# Side-chain substitutions in a minibinder against a bacterial GIY-YIG domain protein

## The starting design

The starting design is a helical minibinder of 68 residues, directed against a bacterial GIY-YIG domain-containing protein. All structures and effects described here are predictions from models, and none has been checked by experiment.

Target sequence: MEVTVYILRCADGSYYTGLTKQDIEARVWEHNAAIYDGYTRHRLPVELVFTETYDRILDAIVRERQIKGWSRVKKQALIAMNYEGLPELSKNRSKRSG

Starting binder sequence: QSEEERDKERVRELIKKAREMIKNGAPLDDIYDVVIEIFDVLNSVKDKKELMPKIDKVLERLEEIEKQ

This is the structural model for those sequences.
């Protein structure tokens, strides 16, 4: 059984990380239809910018929690499909390069 | 603010529902639907400190069940 971790870019420029067992196109449509009374309802329209599939829901949950805790820059790197750049982006958290 | 308190209450209800479903031997797919909804609602909650330990216990129990 596949579970999808996905990221939406919201109208305010923020990112929403979610999980679904449903077809991702249907899930995105539900967000844009304002069916959900939550984070995205006040930030429409939303755009699908990233998906990853997992065989185990618990692994997808771990990944979703990981992504949700990332900085905006780290999320943007993931969206650009730059997996090799992620360790470099985590170093930016220091800000003590001067 | 009152919306965040309603969202926190919703998460508490979903945690209780997941716990009851685990105790009653509900299908794992049904329990996971509840857990997915927990994480959806949690996106609107800034102060998660009360809730995360409870959620983690549910996840630990589900991990144990899957190993069976």
């Amino acid at each position: 059984m596949e579970v999808t971790v996905y990221i939406l870019r919201c109208a305010d420029g923020s990112y929403y990380t979610g999980l679904t067992k449903q077809d991702i196109e249907a899930r995105v449509w539900e967000h844009n239809a304002a069916i959900y009374d939550g984070y995205t309802r006040h930030r429409l329209p939303v755009e699908l910018v990233f998906t990853e599939t997992y065989d185990r829901i618990l692994d997808a949950i771990v990944r979703e929690r990981q992504i949700k805790g990332w900085s905006r820059v780290k999320k943007q790197a993931l969206i650009a499909m730059n997996y090799e750049g992620l360790p470099e982006l985590s170093k930016n958290r220091s800000k003590r390069s001067g | 603010q009152s919306e965040e308190e309603r969202d926190k209450e919703r998460v508490r209800e979903l945690i209780k529902k997941a716990r009851e479903m685990i105790k009653n031997g509900a299908p794992l797919d049904d329990i996971y639907d509840v857990v997915i909804e927990i994480f959806d609602v949690l996106n609107s909650v800034k102060d998660k400190k009360e809730l995360m330990p409870k959620i983690d216990k549910v996840l630990e129990r589900l991990e144990e069940i899957e190993k069976q």

The binder engages the target through its second and third helices. Its Y32, I36, F39, L59 and L62 cover a largely nonpolar surface formed by target L19, I57, L58 and I61. Acidic binder residues pair with the surrounding basic target residues: D33 with K21, D40 with R27, D56 with R65, and E63 and E66 with R56. Binder D40 and N43 also hydrogen-bond to Y16 on a target strand.

Each candidate is compared with the parent sequence, the best design up to that point. Substitutions always refer to the binder.

## D33Q and D40Y

Together, D33Q and D40Y are predicted to be strongly deleterious. In the parent, these helix 2 aspartates form salt bridges with target K21 and R27. Both charges are removed, and tyrosine adds bulk beside target Y16. The candidate cannot be placed reliably on the target, so its contacts are unknown, and the parent is kept.

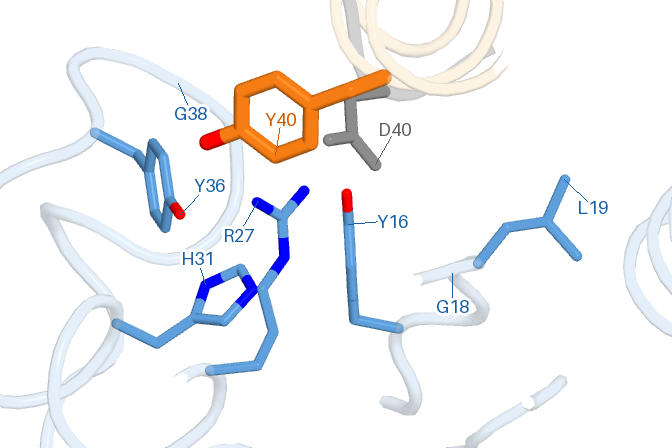
D40Y near target Y16, L19 and R27, with the old side chain in gray, the new one in orange and target residues in blue. Only one of the repeated predictions is pictured each time, with dashes for its possible hydrogen bonds; some don't hold up in repeat predictions, and the text doesn't count them.

## D56S and E66Q

With D56S and E66Q, the modelled interaction gets much weaker. The original helix 3 residues pair with target R65 and R56, and neutral replacements cannot supply the same charge attraction. This may explain why no dependable binding orientation emerges, although the two effects cannot be separated. Neither substitution is retained.

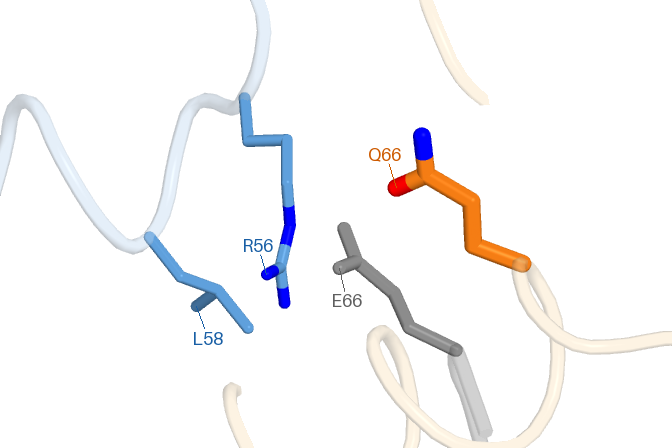
E66Q beside target R56 and L58.

## D33Q

D33Q alone is predicted to be deleterious. The salt bridge to target K21 gives way to a glancing contact, suggesting that the negative charge matters here. The penalty is smaller than that of the D33Q and D40Y pair, so the tyrosine probably added to that loss. The parent keeps D33.

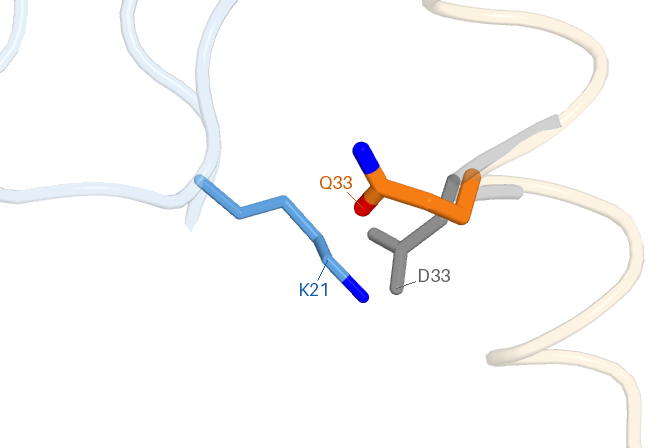
D33Q beside target K21.

## D29W, D40W and E66Q

Combining D29W, D40W and E66Q makes the modelled interaction far weaker. Binder D29 only grazes target M1 and K21 in the parent, whereas D40 and E66 form salt bridges. The candidate loses all these charges, gains two bulky rings on helix 2 and has no reliable placement. It is discarded without a single cause being identified.

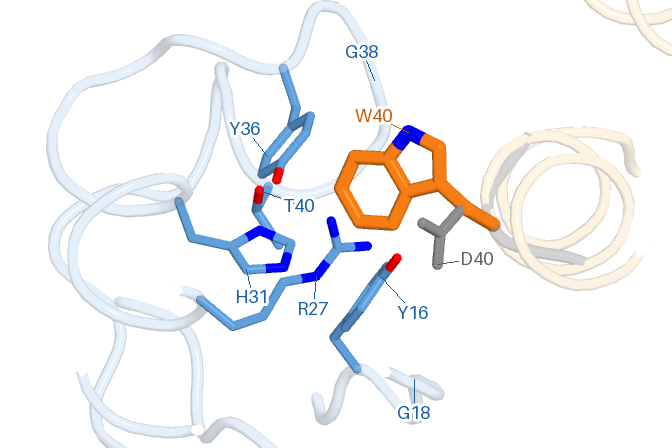
D40W near target Y16, R27 and H31, with the variant superimposed on the earlier design's pose.

## D40G

D40G is predicted to be strongly beneficial. Glycine gives up the salt bridge to target R27 and the hydrogen bond to target Y16, which it now only brushes. Binder N43 also loses its hydrogen bond to Y16. In exchange, the backbone of binder F39 hydrogen-bonds to target K68, and binder N43 rests against target Y39.

Removing the side chain may let helix 2 settle more favorably against the target, outweighing the lost polar contacts. This candidate becomes the parent sequence.

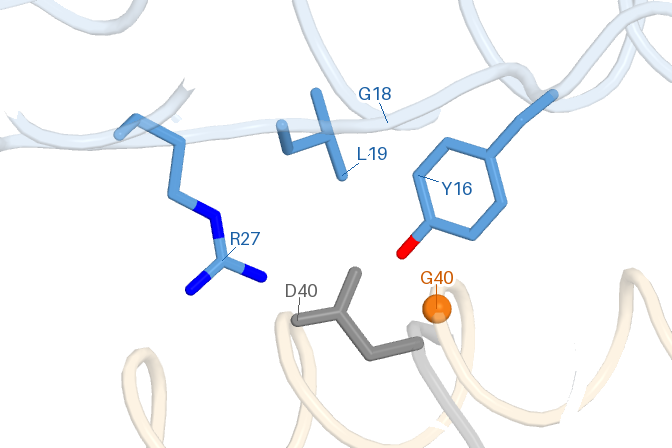
D40G near target Y16, G18, L19 and R27.

## F39Y and L62I

The modelled interaction gets stronger with F39Y and L62I. On helix 2, tyrosine preserves the phenylalanine's contacts with target I61, E64, R65 and K68, while adding packing against L19 and a hydrogen bond to R65. On helix 3, isoleucine lies against target L58, which the leucine hardly reaches in the parent.

Elsewhere, binder D29 gains a salt bridge with target K21, while binder Y32 loses contact with target L58 and binder S44 loses a hydrogen bond to the backbone of target Y39. Either substitution could account for the net gain, and both are carried forward.

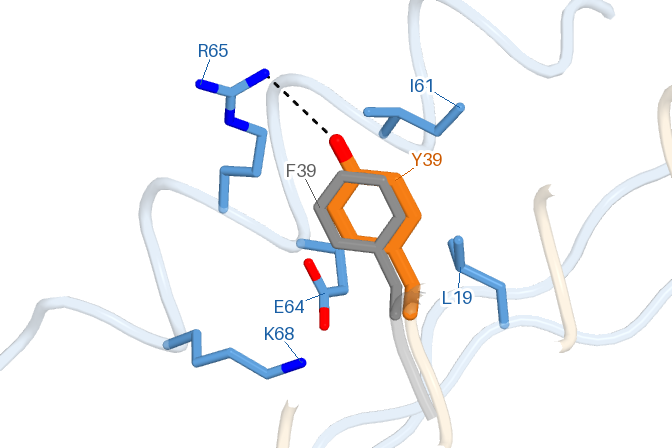
F39Y among target L19, I61, E64, R65 and K68.

## D56A and E63K

D56A with E63K is predicted to be highly deleterious. Alanine cannot keep the salt bridge to target R65 and makes no persistent contact. Lysine touches target L58 as the glutamate did, but brings positive charge toward a basic region. Binder Y39 also loses its hydrogen bond to R65. New contacts from binder V35, I36 and N43 apparently do not compensate, and the parent is unchanged.

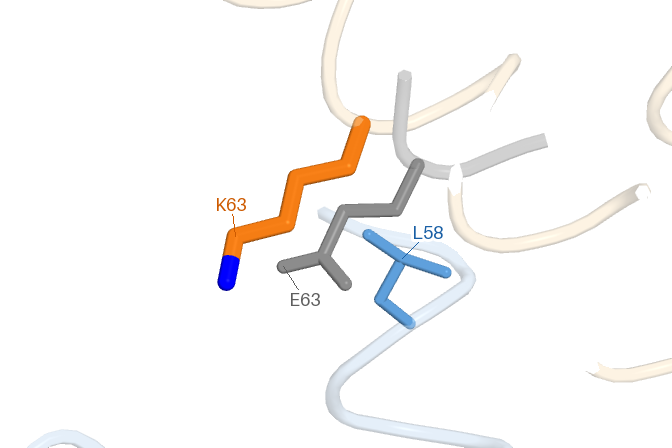
E63K beside target L58.

## D29N, Y39N and E63Q

A large weakening of the modelled interaction follows D29N, Y39N and E63Q. Binder N29 keeps a backbone hydrogen bond to target K21 but loses the salt bridge, and Q63 still touches target L58. Binder N39 retains contact with target L19 and hydrogen-bonds to E64, but no longer covers I61 or R65. Loss of the aromatic ring and loss of charge are both plausible causes. The candidate is set aside.

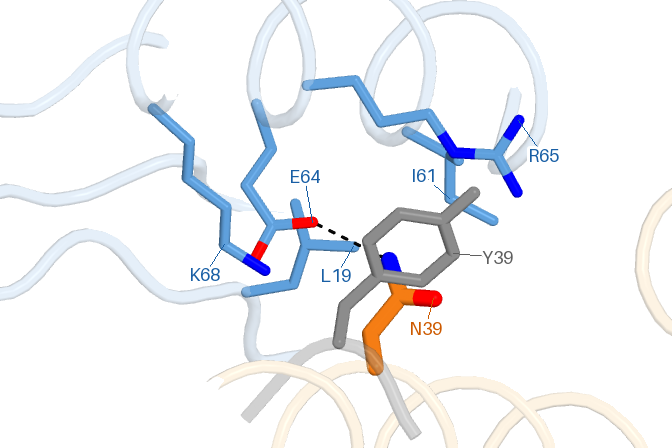
Y39N among target L19, I61, E64, R65 and K68.

## D33Y and N43V

The D33Y and N43V candidate is predicted to bind much more weakly, and it is not retained. Tyrosine removes the charge that pairs with target K21. Valine lacks the amide with which binder N43, lying against target Y16 and Y39, hydrogen-bonds to the backbone of target T17. The candidate's orientation is too uncertain to show what replaces these contacts.

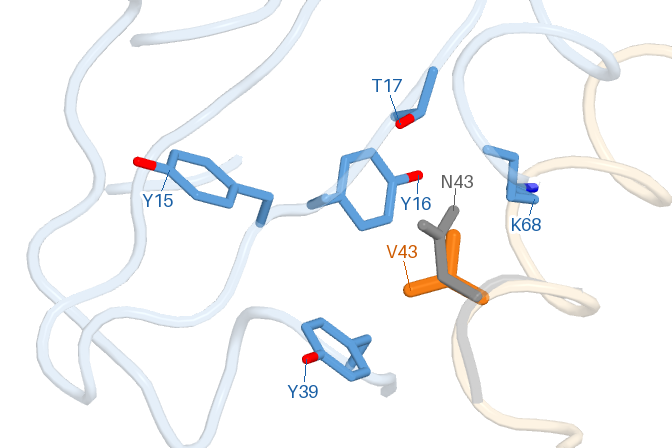
N43V near target Y16, T17 and Y39, with the variant superimposed on the earlier design's pose.

## E3I and Y39W

E3I and Y39W together are predicted to be strongly deleterious. On helix 1, only a faint contact with target H42 is lost. Tryptophan still covers target L19, I61 and R65 and hydrogen-bonds to E64, but the hydrogen bonds to R65 and K68 disappear, as does the salt bridge from binder D56 to R65. Binder Y32 and V35 gain contacts with target I57, suggesting that the larger ring may shift the helix. The parent stands.

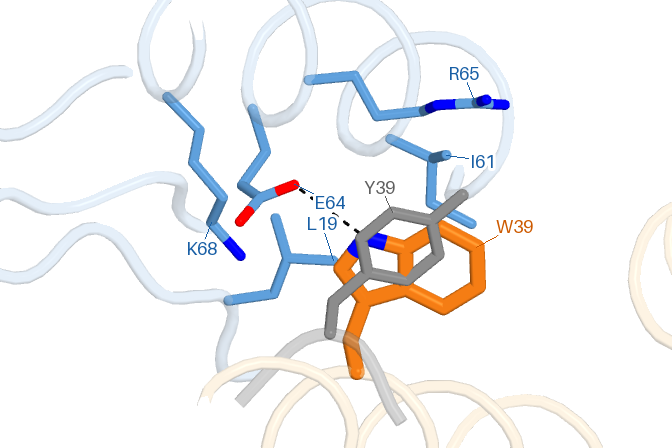
Y39W among target L19, I61, E64, R65 and K68.

## G40A

G40A makes the modelled interaction much weaker. The added methyl group only skims target Y16 and R27, yet binder Y39 loses its packing against target R65 and its backbone hydrogen bond to K68. Binder N43 gains a hydrogen bond to K68 but leaves target Y39.

The contacts gained with D40G are thus undone. Even a small side chain appears to disturb the seating of helix 2, consistent with the poor predictions for candidates carrying tyrosine or tryptophan here. Glycine stays.

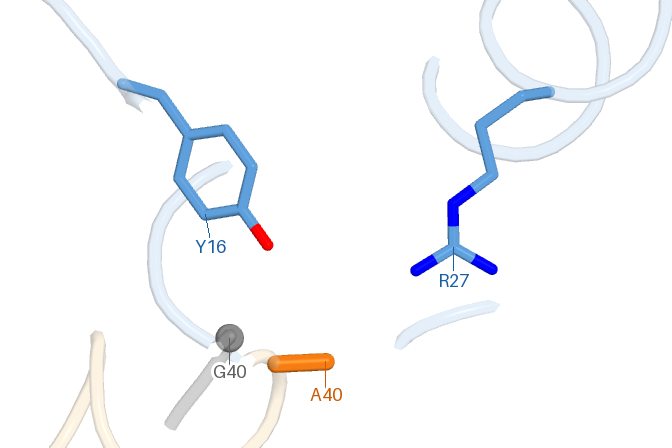
G40A beside target Y16 and R27.

## Y32E and N43K

The predicted effect of Y32E and N43K is strongly deleterious. Binder E32 keeps contact with target I57 and gains a salt bridge with K21, but loses M1. Binder K43 preserves the hydrogen bond to the target T17 backbone and pairs with E64, but sits close to the positively charged K68. Binder Y39 also loses its backbone hydrogen bond to K68. Repulsion and reduced packing may outweigh the new salt bridges, and neither substitution is kept.

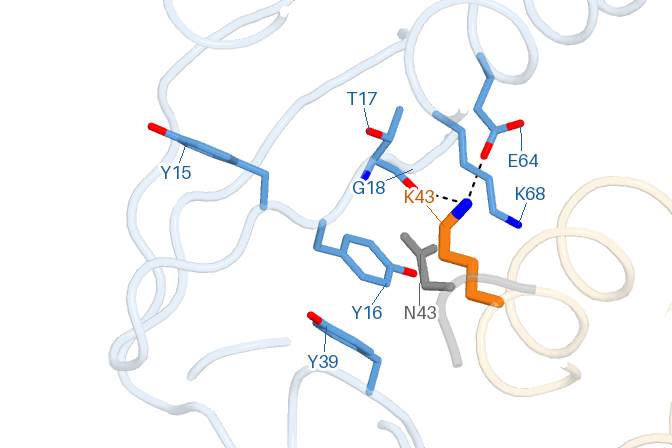
N43K near target Y16, T17, E64 and K68.

## D29S and E66Y

With D29S and E66Y, the modelled interaction weakens sharply. The substitutions remove the acidic partners of target K21 and R56 from helices 2 and 3, respectively. No trustworthy placement is found, so the role of these charges remains an inference. The parent is retained.

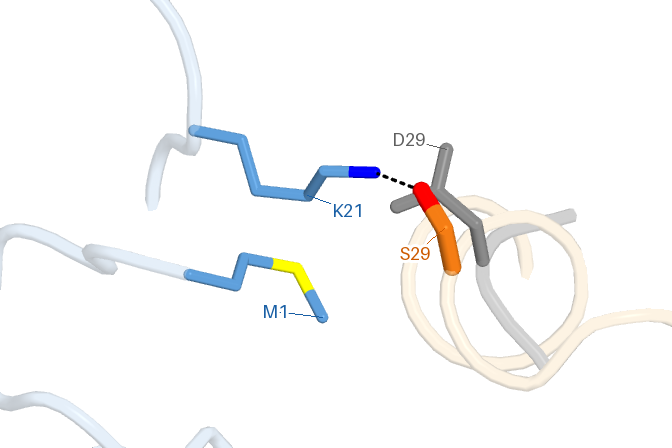
D29S beside target M1 and K21.

## Y32L, N43D and E63I

Y32L, N43D and E63I are jointly predicted to be very deleterious. Leucine replaces the ring lying against target M1 and I57, and isoleucine removes a charge beside target L58. Aspartate resembles asparagine in shape but lacks its hydrogen-bond donor, which may matter at the target T17 backbone. The binding orientation is unresolved, and the candidate is dropped.

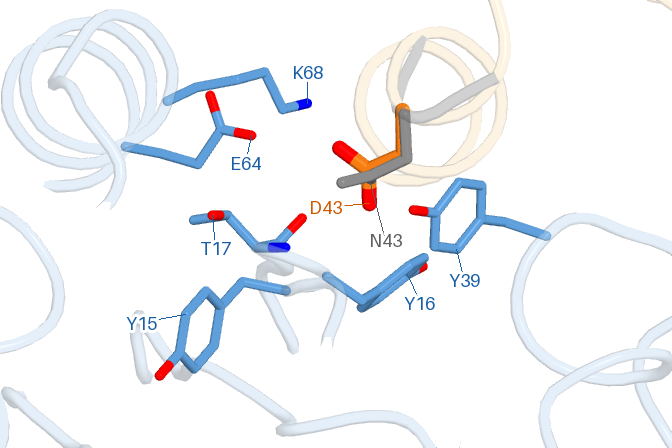
N43D near target Y16, T17 and E64, with the variant superimposed on the earlier design's pose.

## R6K, G40T and E66W

The modelled interaction is far weaker with R6K, G40T and E66W. Binder R6 has no lasting target contact in the parent. Threonine adds a branched side chain where even alanine is unfavorable, and tryptophan removes the charge paired with target R56. Either could explain the lack of a reliable placement, and the parent remains in place.

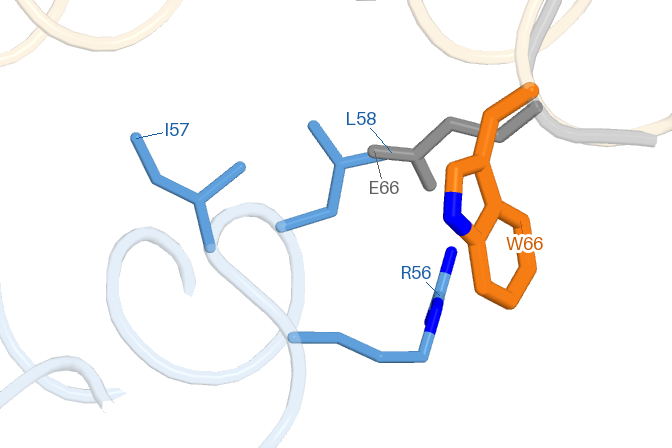
E66W near target R56, I57 and L58, with the variant superimposed on the earlier design's pose.

## D7Y, K48D and L59D

The combination of D7Y, K48D and L59D is predicted to be beneficial. Tyrosine on helix 1 reaches target G38, where the aspartate made no steady contact. Binder position 48, in a loop, has no persistent target contact before or after. On helix 3, D59 trades the leucine's packing against target L58 and I61 for a salt bridge with R65.

Binder S44 regains its hydrogen bond to the backbone of target Y39, while binder Y39 loses its hydrogen bond to R65. Added packing and better charge complementarity may both contribute, but no substitution is isolated. All three are carried forward.

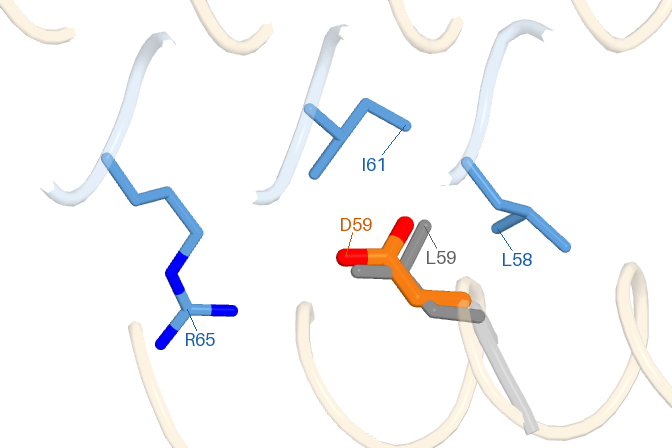
L59D near target L58, I61 and R65.

## The final design

The best design overall carries D7Y, F39Y, D40G, K48D, L59D and L62I. Its interface is modelled with confidence, and its predicted interaction is much stronger than that of the starting design.

Final binder sequence: QSEEERYKERVRELIKKAREMIKNGAPLDDIYDVVIEIYGVLNSVKDDKELMPKIDKVDERIEEIEKQ

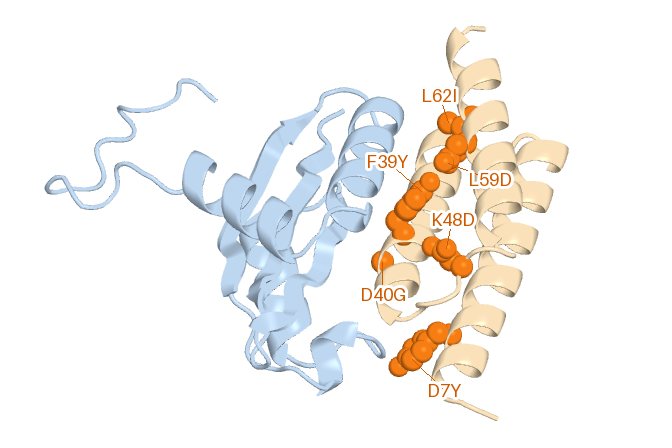
The final complex, with the target in pale blue, the binder in pale orange and side chains that differ from the start as orange spheres.

## What the predictions favor

The clearest preference is for glycine at binder position 40, opposite target Y16, where both aspartate and alanine fare much worse. Around it, the predictions favor tyrosine at binder position 39 against target L19, I61 and R65, and asparagine at 43 against the target T17 backbone. Binder Y32, I36 and I62 supply nonpolar contact with target I57 and L58, and Y7 extends the interface to target G38.

The target's basic residues favor acidic partners: binder D29 and D33 for K21, D56 and D59 for R65, and E66 for R56. Of these, only D33 is examined alone, so the others rest on combined substitutions.

The predictions argue against any side chain at binder position 40, against neutralizing these acids, and, less directly, against asparagine or tryptophan at 39 and lysine at 43 or 63. An extra salt bridge does not appear worthwhile if it disturbs the fit of helix 2.